A tyrosine on a helix of the bacterial endoribonuclease YbeY was the landmark of this site, which also offered a nanobody histidines, glutamines and acidic side chains. All structures and effects described here are a model's predictions, plausible but untested by experiment.

Target sequence: MISLSINYKVKMPLIFGGFLKKISKVTSTKLKVKKEMDVSLVFVGEMRMKKLNAIYRGQDEVTDVLSFGEVNEIVICFKQAKRQATSSDTSIKQEVGFLFSHGLLHLLGYTHNTGSKYKKMIGLQEDILKKSLKS

Starting nanobody: QVQLQESGGGLVQAGGSLRLSCAASGYTVSKYVNGWYRQAPGKEREFVAAIFTDGNTVYADSVKGRFTISRDNAKNTVYLQMNSLKPEDTAVYYCAARRSPSGRVLYWGQGTQVTVSS

Numbering runs sequentially along each chain, without an antibody scheme. Initially, the target's Tyr118 met the binder's Phe47 (framework), Phe52 (CDR2) and Arg98 (CDR3), while CDR3 supplied most of the remaining interface. Each mutant was compared with the baseline, the best design up to that point.

## Pro101Ser

In the Pro101Ser mutant, predicted recognition of the target was far poorer. This CDR3 proline had rested against target His112, but with serine the binder could not be placed reliably. The ring may have provided both a nonpolar surface and a restraint on the loop.

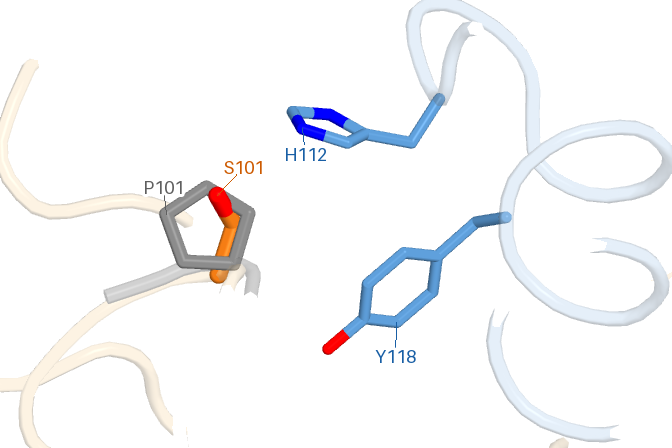
Pro101Ser, with the old side chain in gray, the new in orange, and target His112 and Tyr118 in blue. Dashes in these pictures mark polar contacts in a single prediction; some don't hold up in repeat predictions, and the text doesn't count them.

## Val58Ile

With Val58Ile, the binder's modelled hold tightened, and the mutant became the baseline. In CDR2, valine had lain against target Asn113, Thr114 and Gly115. Isoleucine kept these contacts and, with its extra carbon, reached Tyr118. Elsewhere, binder Phe52 left that tyrosine and binder Arg104 gained a salt bridge to target Glu95.

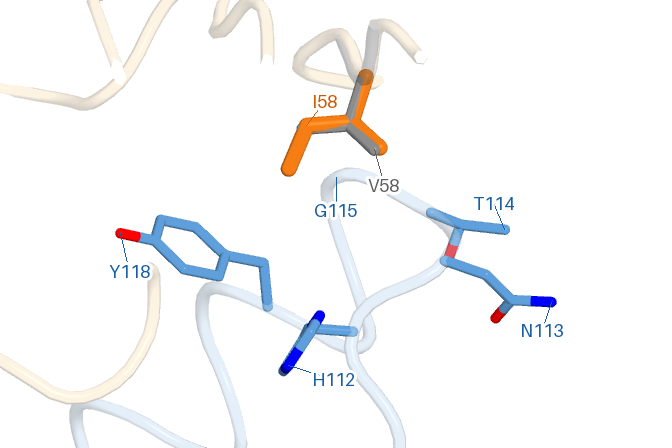
Val58Ile beside target Asn113, Thr114, Gly115 and Tyr118.

## Ser102Ala

For Ser102Ala, the model indicated improved binding, and the mutation was carried forward. This CDR3 position lost its hydrogen bond to target Asp64 but kept its packing against target His102 and its backbone hydrogen bond to target Gln125. Binder Pro101 gained a backbone hydrogen bond to target Tyr118. Perhaps the hydroxyl had cost more to strip of water than its bond repaid.

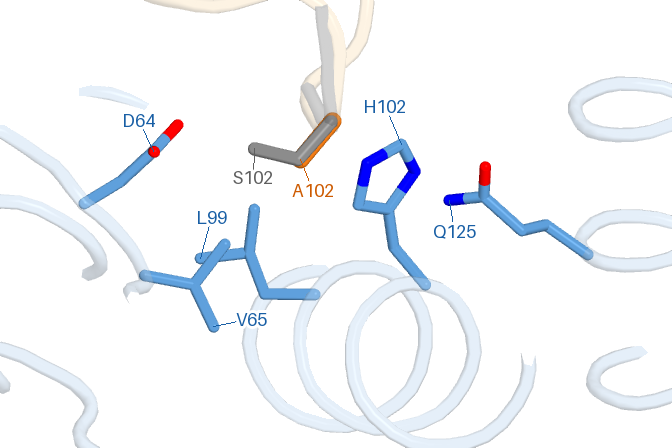
Ser102Ala among target Asp64, His102 and Gln125.

## Ala102Val

The computed verdict on Ala102Val was strongly detrimental. Alanine had fitted against target His102, whereas valine left no dependable binding arrangement. Its branched side chain probably needed more room than the site allowed.

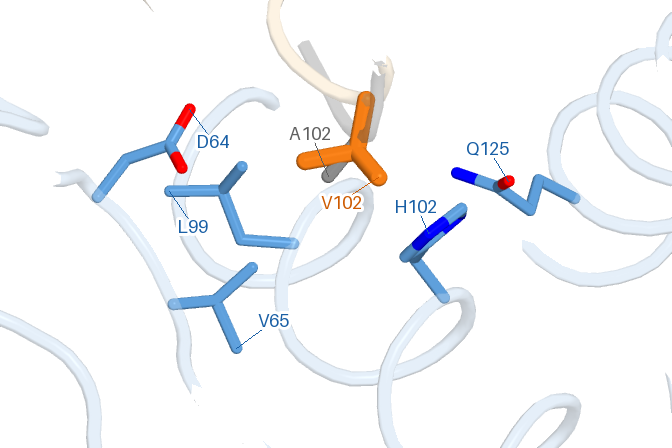
Ala102Val near target Val65, Leu99, His102 and Gln125.

## Gly103Ser

In the Gly103Ser mutant, predicted recognition was essentially intact, and the baseline stood. Both residues only grazed the target around Asp64, Gln84 and Phe98, so the added hydroxyl apparently found little to do at this CDR3 position.

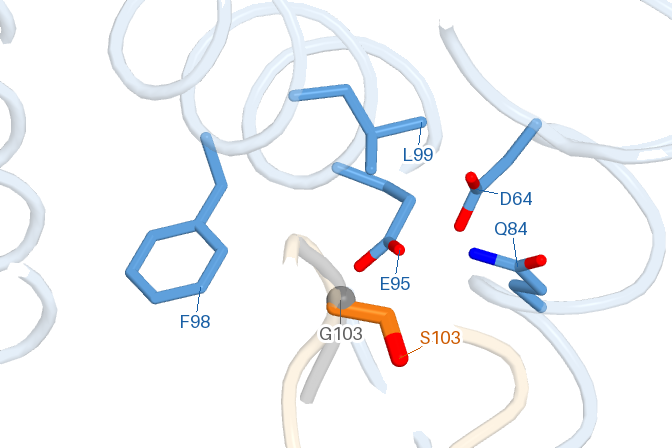
Gly103Ser with target Asp64, Gln84, Glu95, Phe98 and Leu99.

## Thr53Ser

With Thr53Ser, the expected hold was about the same, and threonine stayed. Either CDR2 residue hydrogen-bonded to target Gln59, suggesting that the methyl group was dispensable. The backbone bond from binder Pro101 to target Tyr118 disappeared without evident cost.

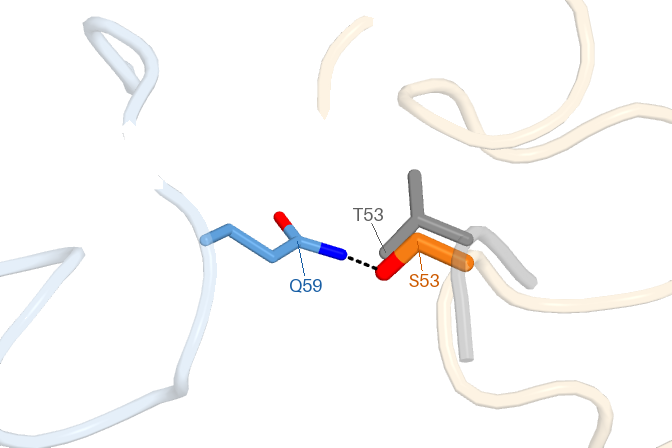
Thr53Ser beside target Gln59.

## Ala102Ile + Arg104Asn

For Ala102Ile + Arg104Asn, the model indicated severely impaired binding. In the baseline, alanine touched target His102, while the CDR3 arginine lay against target Phe98 and now paired with Glu126. The mutant yielded no trustworthy complex. Crowding, loss of the charge pair, or both could have been responsible.

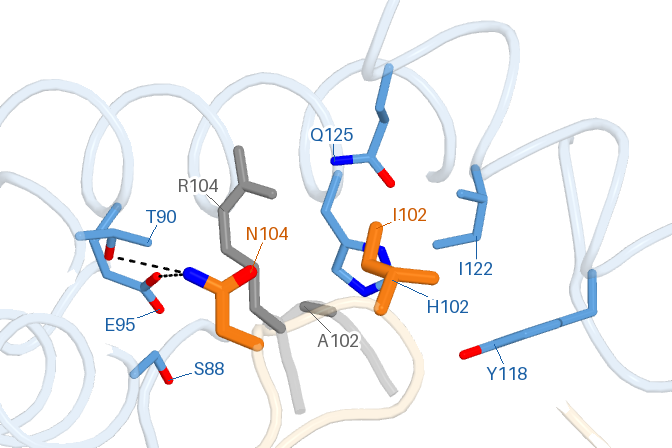
Ala102Ile + Arg104Asn among target Glu95, His102, Ile122 and Gln125.

## Ile58Val + Pro101Ala

Ile58Val + Pro101Ala was judged detrimental to predicted binding. Valine no longer reached target Tyr118, although binder Phe52 returned to it. Alanine still touched target His112 but lacked the backbone bond to Tyr118. This mutant alone could not apportion the loss between its mutations.

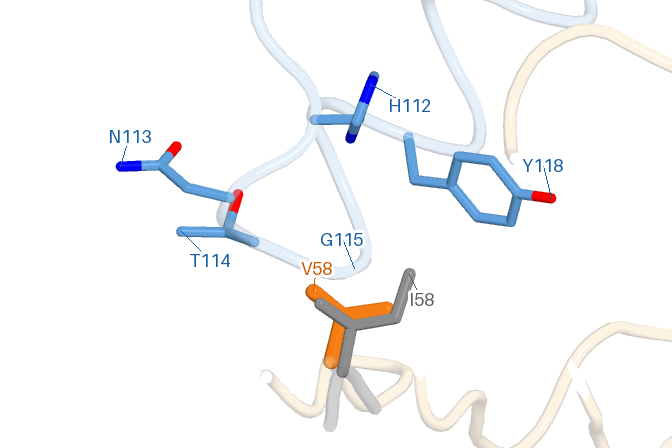
Ile58Val with target His112, Asn113, Thr114, Gly115 and Tyr118.

## Ile58Leu + Leu106Val

In the Ile58Leu + Leu106Val mutant, modelled recognition was poorer. Leucine kept contact with target Tyr118 but lost Gly115, while valine in CDR3 still met target Gln84 and Ser87. Binder Lys31 and Thr53 also lost their links to target Glu61 and Gln59, respectively. Either change of shape might have shifted the binder's seating.

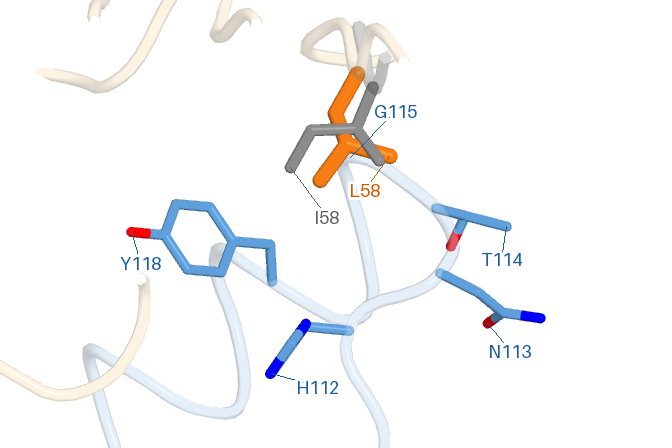
Ile58Leu beside target Asn113, Thr114, Gly115 and Tyr118.

## Pro101Val

With Pro101Val, the predicted hold loosened. Valine preserved the packing against target His112 but not the backbone bond to Tyr118. Since that bond had been lost harmlessly with Thr53Ser, proline's shape and rigidity seemed the likelier explanation.

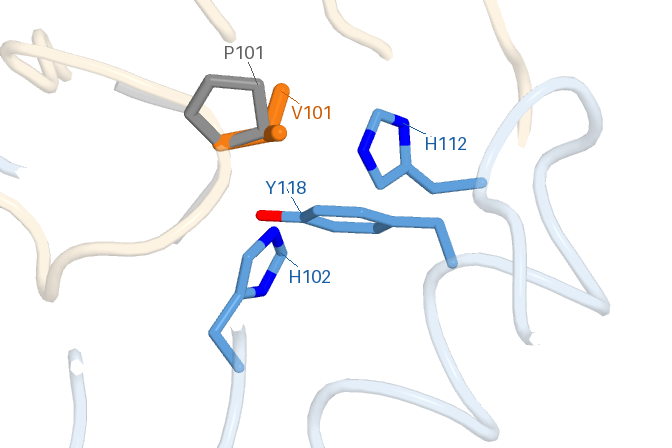
Pro101Val near target His102, His112 and Tyr118.

## Ile58Val

For Ile58Val alone, the model indicated roughly unaltered binding, and isoleucine was retained. Target Tyr118 lost its contacts with binder residues 58 and 101 but regained Phe52, possibly in compensation. Isoleucine's earlier advantage therefore looked uncertain or dependent on context, and Pro101Ala became the probable cause of the loss in Ile58Val + Pro101Ala.

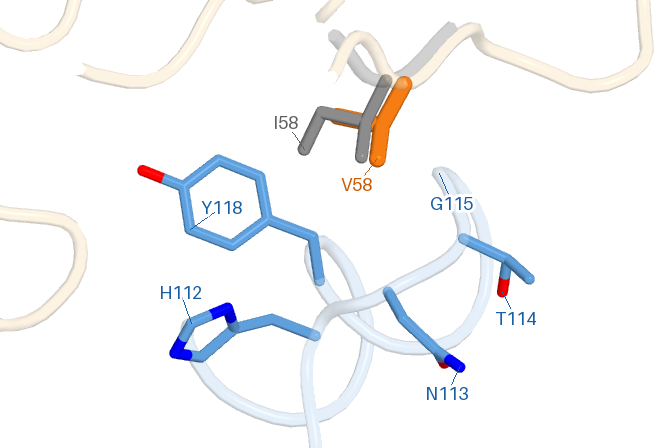
Ile58Val alongside target Asn113, Thr114, Gly115 and Tyr118.

## Ala102Asn + Arg104Ala

The computed verdict on Ala102Asn + Arg104Ala was heavily unfavorable. Baseline contacts with target His102, Gln125, Phe98 and Glu126 gave way to a complex too uncertain to interpret. Once again, binder position 102 had grown while the arginine was removed, so their effects could not be separated.

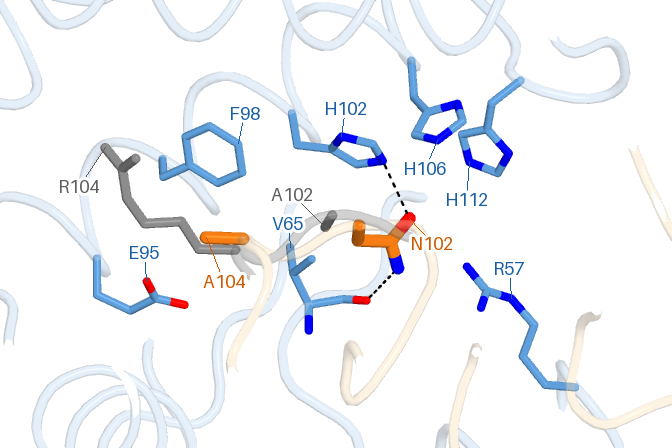
Ala102Asn + Arg104Ala among target Glu95, Phe98, His102 and His112.

## Ser100Gly + Tyr107Glu

In the Ser100Gly + Tyr107Glu mutant, predicted recognition was much poorer. Within CDR3, serine had hydrogen-bonded to target Asp64, and tyrosine had only brushed target Ser87. No reliable placement emerged for the mutant. A lost bond, a floppier loop or a new negative charge near an acidic site might each have contributed.

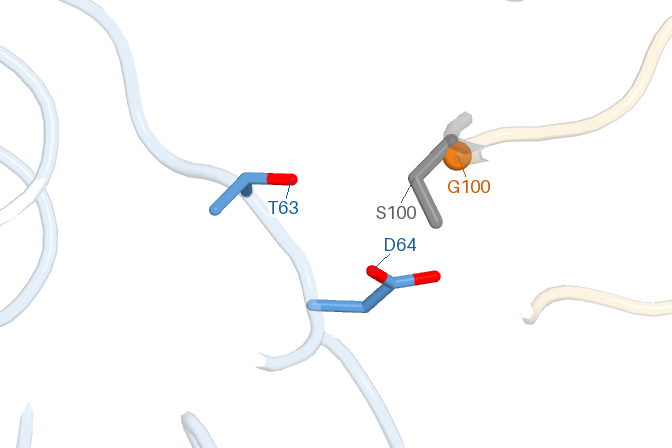
Ser100Gly beside target Thr63 and Asp64.

## Val33Phe + Arg99Phe

With Val33Phe + Arg99Phe, the modelled hold tightened, and both mutations entered the baseline. In CDR1, valine had made no lasting contact, whereas phenylalanine reached target Tyr118. In CDR3, Phe99 gave up arginine's hydrogen bond to the backbone of target Val62, kept the packing against Gln80 and Gln84, and added Thr63 and Asp64.

Binder Tyr107 gained a hydrogen bond to target Ser87, while binder Lys31 and Thr53 released target Glu61 and Gln59. Broader aromatic packing plausibly outweighed the polar losses, although neither mutation was tested alone.

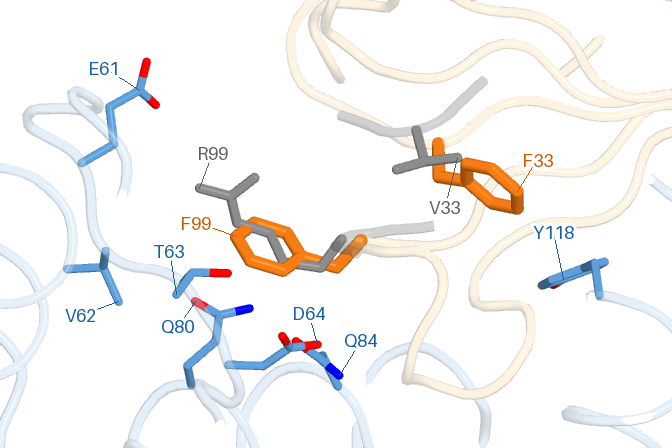
Val33Phe + Arg99Phe with target Thr63, Asp64, Gln80, Gln84 and Tyr118.

## Ala102Gly

For Ala102Gly, the model indicated little change in binding, and alanine stayed. Glycine lost the packing against target His102 but kept the backbone bond to Gln125, and binder Pro101 gained one to target Tyr118. Smallness apparently mattered more here than the methyl contact.

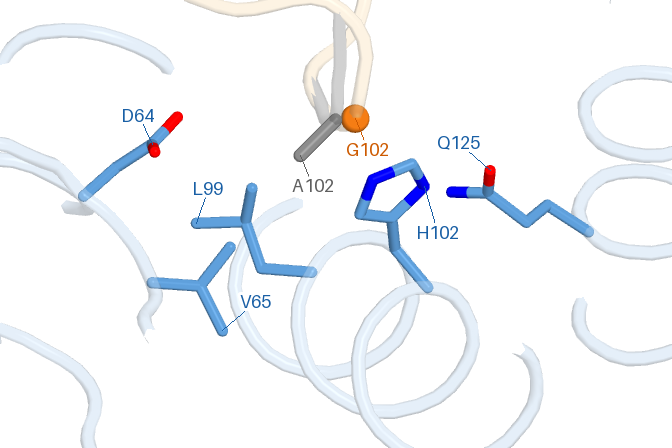
Ala102Gly among target Asp64, His102 and Gln125.

## The resulting design

The best design carried Val33Phe + Val58Ile + Arg99Phe + Ser102Ala. Its predicted binding was far better than that of the starting nanobody, and its interface was modelled with confidence.

Final sequence: QVQLQESGGGLVQAGGSLRLSCAASGYTVSKYFNGWYRQAPGKEREFVAAIFTDGNTIYADSVKGRFTISRDNAKNTVYLQMNSLKPEDTAVYYCAARFSPAGRVLYWGQGTQVTVSS

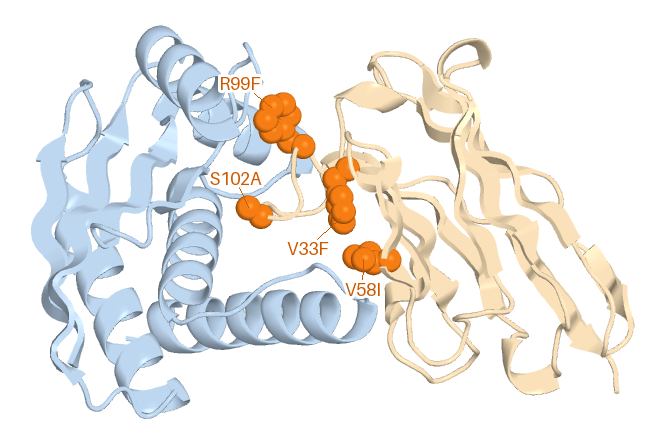
The final complex, with the target in pale blue, the binder in pale orange and the mutated side chains as orange spheres.

The predictions favored a binder that surrounded target Tyr118 with aromatic rings at positions 33 and 47, a hydrogen bond from Arg98, and isoleucine or valine at 58. Along CDR3, they favored Phe99 (tested only with Phe33) against target Thr63, Asp64, Gln80 and Gln84, proline at 101 against target His112, and alanine or glycine at 102. The preferred binder also kept Ser100 bonded to target Asp64, Arg104 paired with target Glu126, and Leu106 and Tyr107 against target Ser87, although their individual contributions were not isolated.

Binder positions 53 and 103 tolerated serine without predicted gain. The clearest changes to avoid were replacing Pro101 and placing a side chain as large as valine at 102. Removing Ser100 or Arg104 also looked risky, on the weaker evidence of double mutants.